Our target is HigB, the mRNA-degrading toxin of the HigAB toxin-antitoxin module.

Target sequence: MKVHLIRKETIEIFARQNAQSRIAFDAWLAVLKYADWELPGDMQLTFPGADLLGRGSCRAVFNVAGNKYRLICKYVFGEKQVHLFVCWIGTHADYDKLCHAGAQYQVSNY

Starting nanobody: QVQLVESGGGLVQPGGSLRLSCAASGRTVNIFMNNWVRQPPGKGLEWVSGIIYRRSLKTYADSVEGRFTIIRDNDKKMVYLQMTSLKTEDTAVYYCARTNARGFEIEYEGQGTQVTVSS

Predicted structure:
């Protein structure tokens, strides 16, 4: 199934604010454009560093630009397409703070 | 030592074609994707195209889709960028780069190859 990202603009705005890592975000978006997922595990075939958070959250964490950034998305497998909602973008350090608070399963900044 | 060496740049007229080459030496450890990135004069780096190592899935920036083709030749350990319908805005230094599997980080080490599109 084709992946519809909600919203690509959210990532593009973040990437413009972090120009040194912009090529990694642009490549990540381009790879996602050609993704074809039937199951949550297929996300790890497209992005090998992806982490499925579990606990029924329907959330995945993606790495971008090495250890610099983390991206949390919520996924919904529909009949014809996968909806991928951007919930949170931040630095590795901010992600660690989020996890210490247990908020990675619920955060919804977008 | 440099493990990726770019070649094939030059001066061409608008509408022309070029084929860039990237020679890879050493092992393909932790390579997820081969990429082309470019730096136009006085501007920052732009991602141009990528090919996923295990799946041969080709990806392109919107600005080059339909005009550029990324090609991998595993036997020769070469990655190419076939450029057609070149425009003046394609003028840049072109680098081949690698994306690692876990971090999704774009890594390049070569000197690049200059492409100049001018009347």
């Amino acid at each position: 199934m084709k992946v519809h990202l909600i919203r690509k603009e959210t990532i593009e705005i973040f990437a413009r604010q972090n120009a040194q890592s912009r090529i990694a975000f642009d490549a990540w978006l381009a790879v996602l454009k050609y993704a074809d997922w039937e199951l949550p595990g297929d996300m790890q075939l497209t992005f090998p560093g992806a982490d499925l958070l579990g606990r029924g959250s329907c959330r995945a964490v993606f790495n971008v630009a090495g250890n610099k950034y983390r991206l949390i998305c919520k996924y919904v497998f529909g009949e014809k397409q996968v909806h991928l909602f951007v919930c949170w973008i931040g630095t590795h350090a901010d992600y660690d703070k989020l996890c210490h608070a247990g908020a990675q399963y619920q955060v919804s900044n977008y | 030592q440099v493990q990726l060496v770019e070649s094939g740049g030059g001066l061409v007229q608008p509408g022309g074609s070029l084929r860039l080459s990237c020679a890879a030496s050493g092992r393909t450890v932790n390579i997820f994707m081969n990429n082309w990135v470019r730096q136009p004069p006085g501007k920052g780096l732009e991602w141009v195209s990528g090919i996923i190592y295990r799946r041969s899935l080709k990806t392109y920036a919107d600005s080059v889709e339909g005009r550029f083709t990324i090609i991998r030749d595993n036997d020769k350990k070469m990655v190419y960028l076939q450029m057609t319908s070149l425009k003046t805005e394609d003028t840049a230094v072109y680098y081949c780069a690698r994306t690692n599997a876990r971090g999704f980080e774009i890594e390049y080490e070569g000197q690049g190859t200059q492409v100049t599109v001018s009347s």

Every structure and binding outcome you will see is computed, and none has been measured.

## Candidate 1

We begin with Ile52→Tyr + Ala101→Lys + Gly103→Thr in the binder. Ile52 rests on target Val31, Ala101 on target Pro48, and Gly103 hydrogen-bonds, backbone to backbone, with target Ala65 and Gly66.

Predicted affinity is lower, so the starting design remains the parent, our best so far. Tyr52 and Lys101 keep the same partners, while Thr103 bonds to and packs against Gly66 but loses Ala65. A branched side chain may disturb that backbone pairing, though this swap is not isolated.

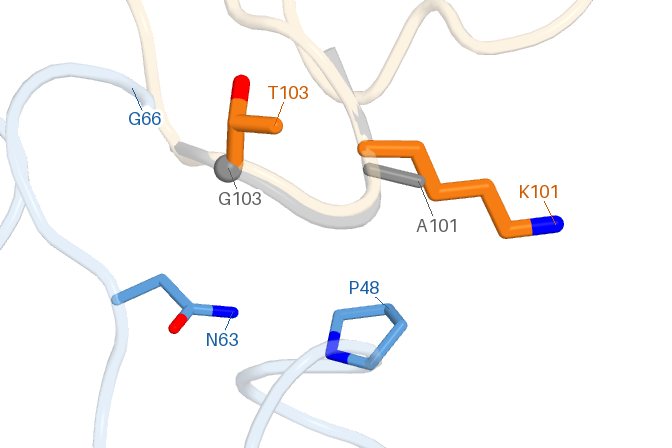
Gly103→Thr and Ala101→Lys near target Pro48, Asn63 and Gly66, with old side chains gray, new ones orange and target residues blue. Each close-up shows one of several predicted models, with close polar atoms joined by dashes; the text goes by what most predictions agree on, which may be fewer bonds.

## Candidate 2

Next is Phe104→Leu. The binder's ring lies against target Ala27, Trp28, Val31 and Phe47, and its backbone bonds to that of target Ala65.

This candidate badly underperforms in silico and cannot be placed reliably on the target. Leucine is hydrophobic too, so the site probably depends on phenylalanine's particular shape.

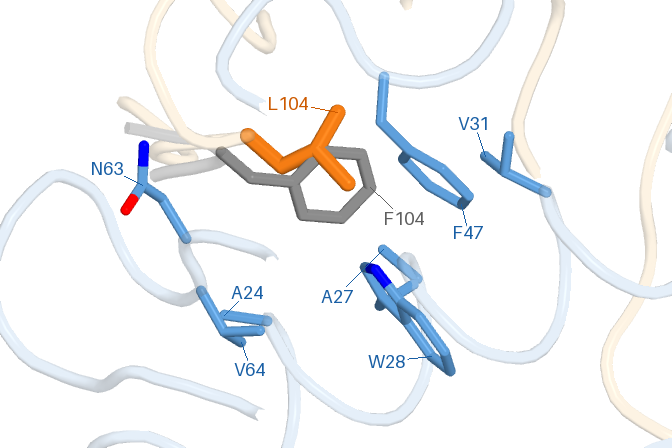
Phe104→Leu among target Ala27, Trp28, Val31 and Phe47.

## Candidate 3

Now take Gly103→His + Phe104→Ile + Ile106→Leu. Gly103 pairs with the target's Ala65–Gly66 loop, Phe104 fills that hydrophobic site, and Ile106 touches target Ile23 and Ala24.

Predicted binding is sharply reduced. No dependable complex emerges; losing the ring may be enough, but we cannot separate the swaps.

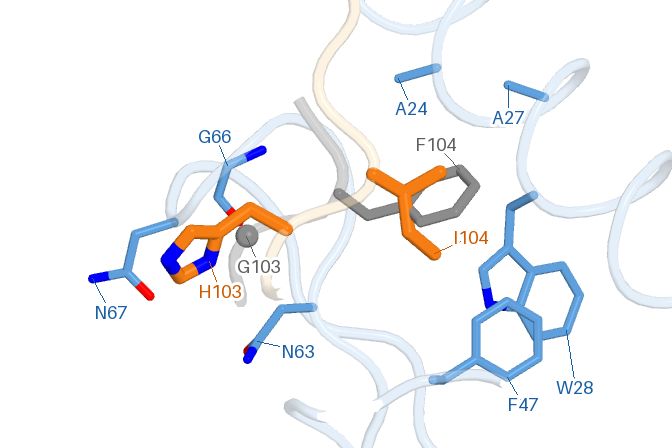
Phe104→Ile and Gly103→His beside target Trp28, Phe47 and Gly66.

## Candidate 4

Here we have Ile31→Val + Asn34→Phe + Ile52→Tyr. Binder Ile31 and Asn34 have no lasting target contact, while Ile52 leans on target Val31.

The candidate outperforms the parent in silico, and all three swaps carry forward. Tyr52 hydrogen-bonds to the backbone of target Thr46, something isoleucine's side chain cannot do. Binder Val31 and Phe34 still lack steady partners but might act indirectly, so the credit stays with the combination.

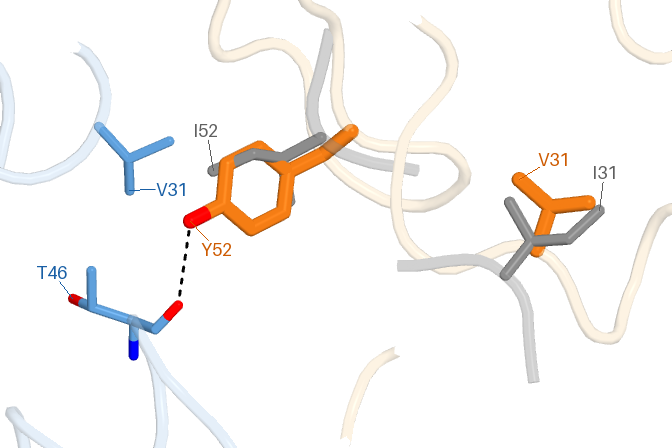
Binder swaps Ile52→Tyr and Ile31→Val, with target Val31 and Thr46.

## Candidate 5

What about Tyr52→Leu, at the residue bonding to target Thr46?

Predicted binding is essentially unchanged, and the parent keeps tyrosine. Leu52 has no persistent target contact, which suggests that the hydrogen bond contributes little. The contacts therefore leave the previous gain unexplained.

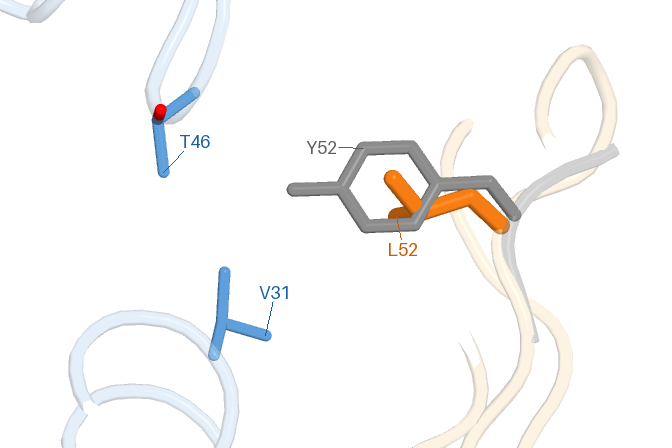
Tyr52→Leu near target Val31 and Thr46.

## Candidate 6

Consider Phe32→Met + Arg102→Thr + Ile106→Tyr. Phe32 covers target Pro48, the Arg102 backbone bonds to target Asn63, and Ile106 meets Ile23 and Ala24 on a target helix.

This is a far poorer predicted binder, with no trustworthy placement. Tyrosine might crowd the helix, although either other swap could be responsible.

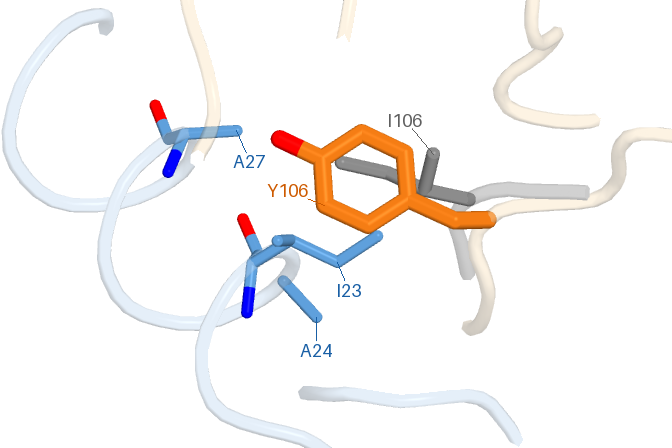
Ile106→Tyr, overlaid on the parent's pose, beside target Ile23, Ala24 and Ala27.

## Candidate 7

With Phe104→Asn, we return to the ring lying against target Ala27, Trp28, Val31 and Phe47.

Predicted affinity is much lower, and the binding geometry is uncertain. A small polar amide is presumably a poor match for these nonpolar neighbours.

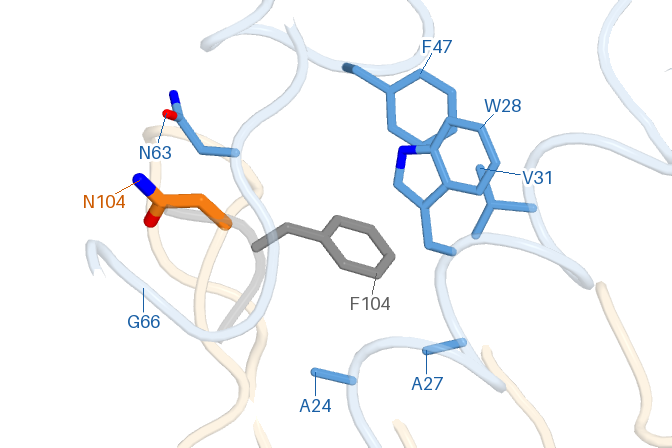
Phe104→Asn amid target Ala27, Trp28, Val31 and Phe47.

## Candidate 8

Lys58→Pro changes a binder residue that only grazes target Tyr34.

The candidate performs about equally in silico, so the parent stays. Proline also just brushes Tyr34, while binder Thr59 loses its contact with target Ala30. The lysine seems to add little to the interface.

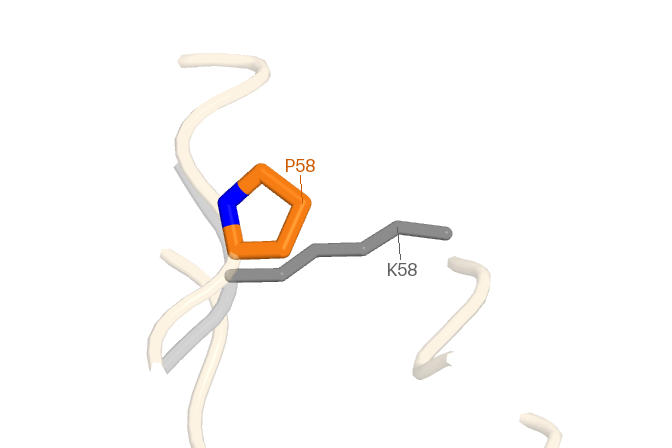
Lys58→Pro, with no target residue near enough to draw.

## Candidate 9

Next comes Arg55→Phe + Lys58→Ile + Phe104→Tyr. Arg55 bonds to the backbone of target Leu45, Lys58 skims target Tyr34, and Phe104 occupies the hydrophobic site.

Predicted binding is greatly reduced, and no convincing arrangement appears. Phe55 cannot supply arginine's side-chain hydrogen bond, and Tyr104 brings a hydroxyl to nonpolar surroundings; either could matter.

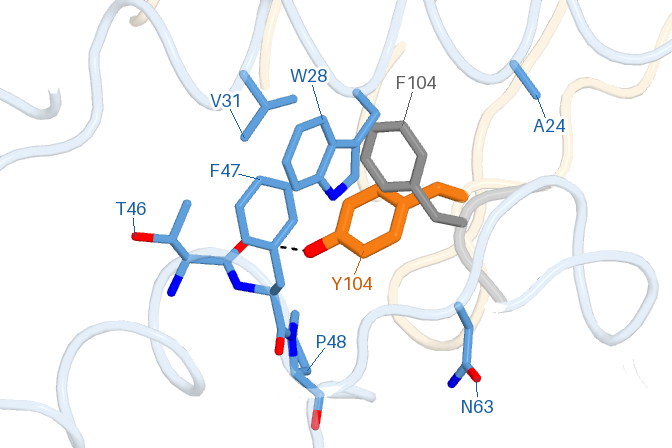
Phe104→Tyr with target Trp28, Val31, Thr46 and Phe47.

## Candidate 10

Phe104→Thr puts a short, branched side chain where the ring meets target Ala27, Trp28, Val31 and Phe47.

It underperforms in silico by a wide margin. We have no reliable structure to inspect, but threonine is probably too small and polar to replace that packing.

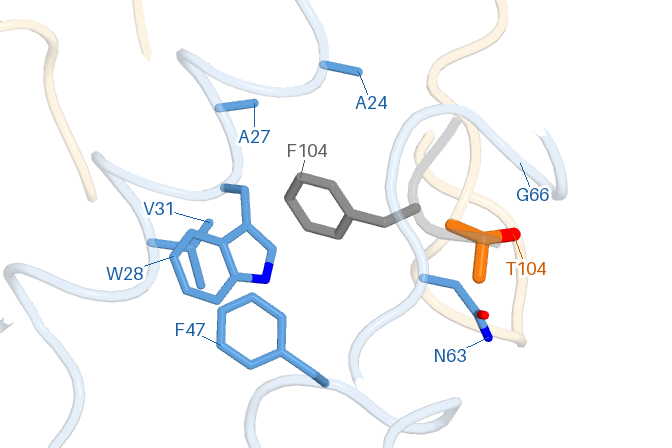
Phe104→Thr facing target Ala27, Trp28, Val31 and Phe47.

## Candidate 11

One position along, Glu105→Leu replaces a residue lying against target Ala65 and Gly66.

Predicted affinity holds about level, and the swap is not kept. Leu105 touches only Ala65, and binder Ile106 loses target Ala24. Apparently neither the charge nor those lost contacts are essential.

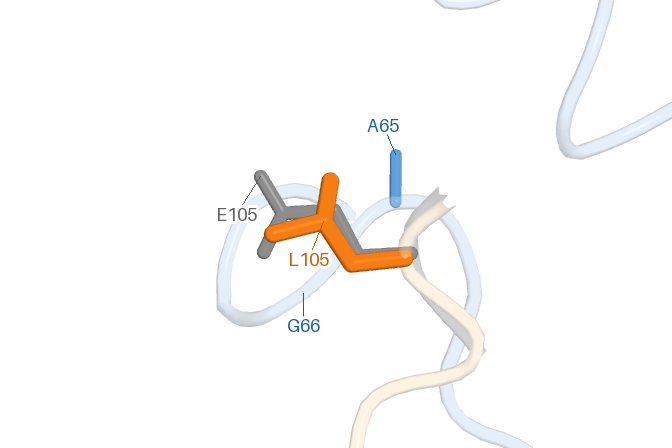
Glu105→Leu beside target Ala65 and Gly66.

## Candidate 12

Now we see Phe104→Tyr alone, adding a hydroxyl to the ring that contacts target Ala27, Trp28, Val31 and Phe47.

The result is a much poorer predicted binder. Tyr104 keeps Trp28 and Phe47 and bonds to the backbone of target Thr46, but loses Ala27, Val31 and the backbone bond to target Ala65. Elsewhere, binder Tyr52 gains target Val31, while Ala101 loses target Pro48 and Glu105 loses target Gly66. Accommodating the hydroxyl probably shifts the ring and its loop, costing more than the new bond repays.

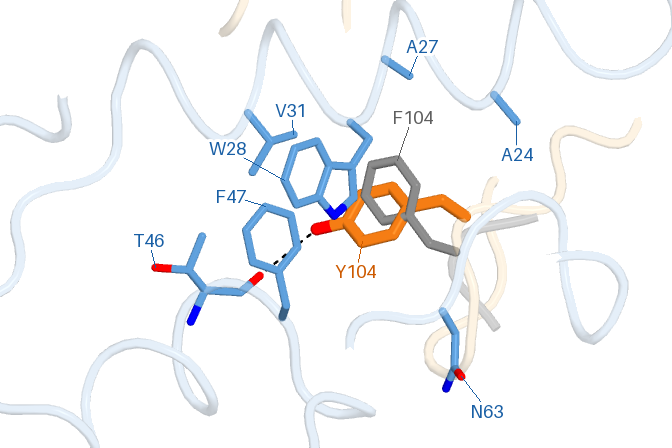
Phe104→Tyr among target Ala27, Trp28, Val31, Thr46 and Phe47.

## Candidate 13

Take Lys58→Val + Thr59→Glu + Gly103→Ser. Lys58 hardly reaches target Tyr34, Thr59 sits on target Ala30, Val31 and Tyr34, and Gly103 pairs with the target's Ala65–Gly66 backbone.

Predicted affinity is far lower, with no credible docking arrangement. Glutamate may put a charge against a nonpolar surface, and serine may strain the backbone pairing; we cannot tell their effects apart.

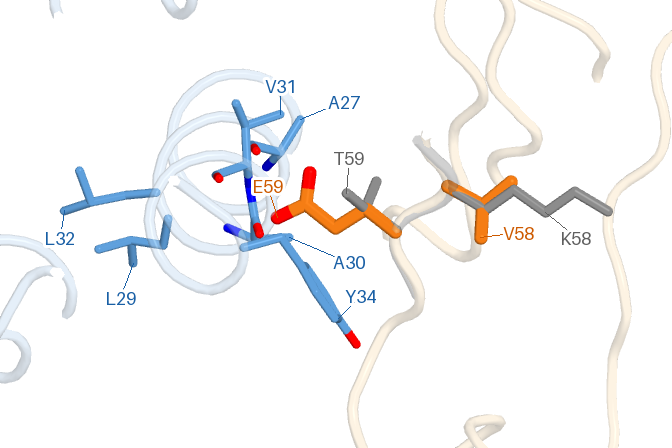
Thr59→Glu and Lys58→Val, overlaid on the parent's pose, near target Ala30, Val31 and Tyr34.

## Candidate 14

Arg102→Lys + Gly103→Thr changes neighbours that bond through their backbones, Arg102 to target Asn63 and Gly103 to target Ala65 and Gly66.

Predicted binding is reduced. Lys102 keeps its bond, but Thr103 again holds Gly66 and loses Ala65. Binder Tyr52 also loses its bond to target Thr46, and Thr59 its contact with target Val31. The echo of candidate 1 suggests glycine suits this close approach, though neither candidate isolates it.

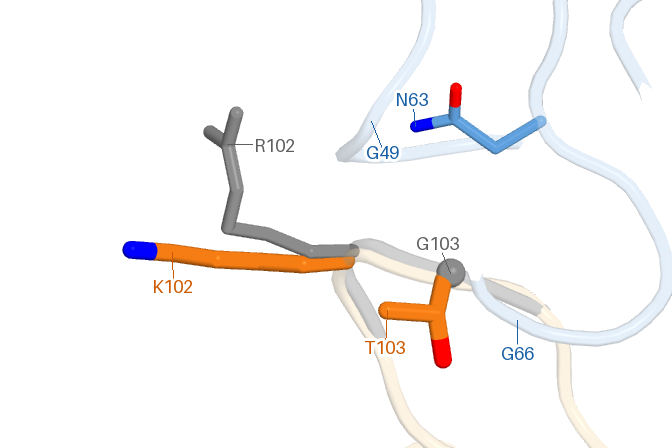
Gly103→Thr and Arg102→Lys near target Gly49, Asn63 and Gly66.

## Candidate 15

We turn to Leu57→Phe + Glu107→Ser. Leu57 rests against target Tyr34, and Glu107 has no regular partner on the target.

Predicted affinity is higher, making this the new parent. Phe57 spans target Val31 and Tyr34, while Ser107 remains without steady contact. Binder Tyr52 gains target Val31, and Thr59 bonds to the backbone of target Ala30. The larger ring plausibly covers the helix better, though removing the charge at 107 may also help.

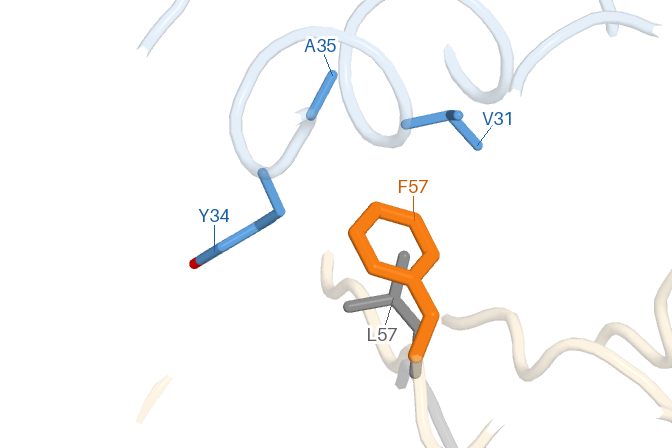
Leu57→Phe against target Val31, Tyr34 and Ala35.

## Candidate 16

Phe32→Leu trims the binder side chain lying on target Pro48.

Predicted binding is improved, and the swap is kept. Leu32 still touches Pro48, while binder Thr59 loses its bond to target Ala30. Leucine may fit more comfortably, but the contacts do not explain the gain.

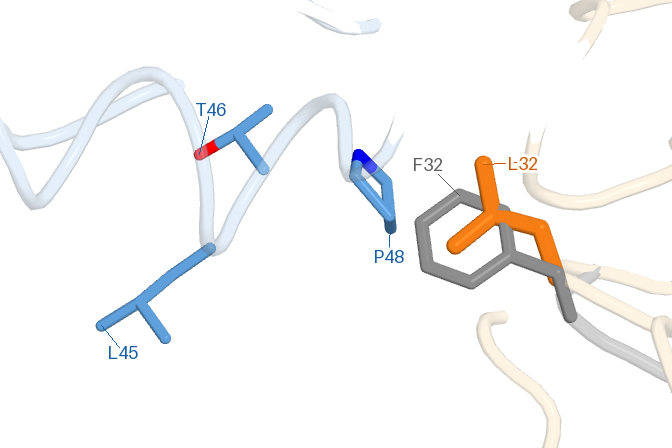
Phe32→Leu beside target Leu45, Thr46 and Pro48.

## What the predictions favor

Candidate 16 is our best overall, a far better predicted binder than the start, with a confidently modelled interface. It carries Ile31→Val + Phe32→Leu + Asn34→Phe + Ile52→Tyr + Leu57→Phe + Glu107→Ser.

Final sequence: QVQLVESGGGLVQPGGSLRLSCAASGRTVNVLMFNWVRQPPGKGLEWVSGIYYRRSFKTYADSVEGRFTIIRDNDKKMVYLQMTSLKTEDTAVYYCARTNARGFEISYEGQGTQVTVSS

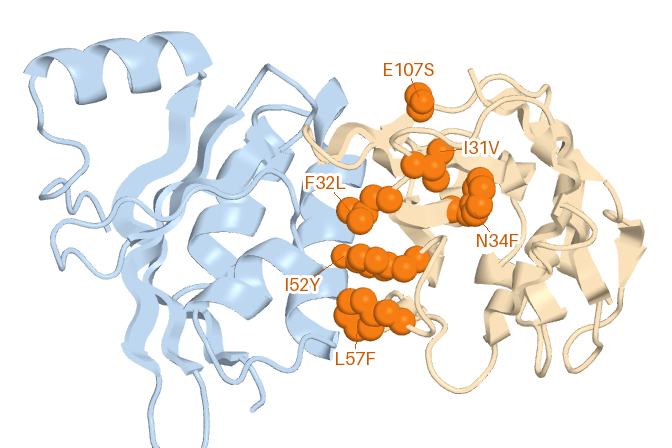
The final complex, with the target pale blue, the binder pale orange and side chains that differ from the start as orange spheres.

So what does HigB want? Above all, the predictions favor binder Phe104 against target Ala27, Trp28, Val31 and Phe47, probably with Gly103 beside it for backbone pairing. They prefer leucine to phenylalanine at binder position 32, and appear to like an aromatic ring at 57 and a small, uncharged residue at 59. Single swaps at 52, 58 and 105 make little difference.

The modelled interface also uses binder Leu45 and Trp47 around target Ile23, binder Met33 on target Val31, and salt bridges from binder Asp62 and Glu65 to target Lys33, though no candidate tests these.

Be wary of bulk at binder positions 103 and 106 or charge at 59, remembering that this evidence comes from combined swaps. Most of all, avoid replacing Phe104: smaller side chains, polar ones and even tyrosine all sharply reduce predicted binding.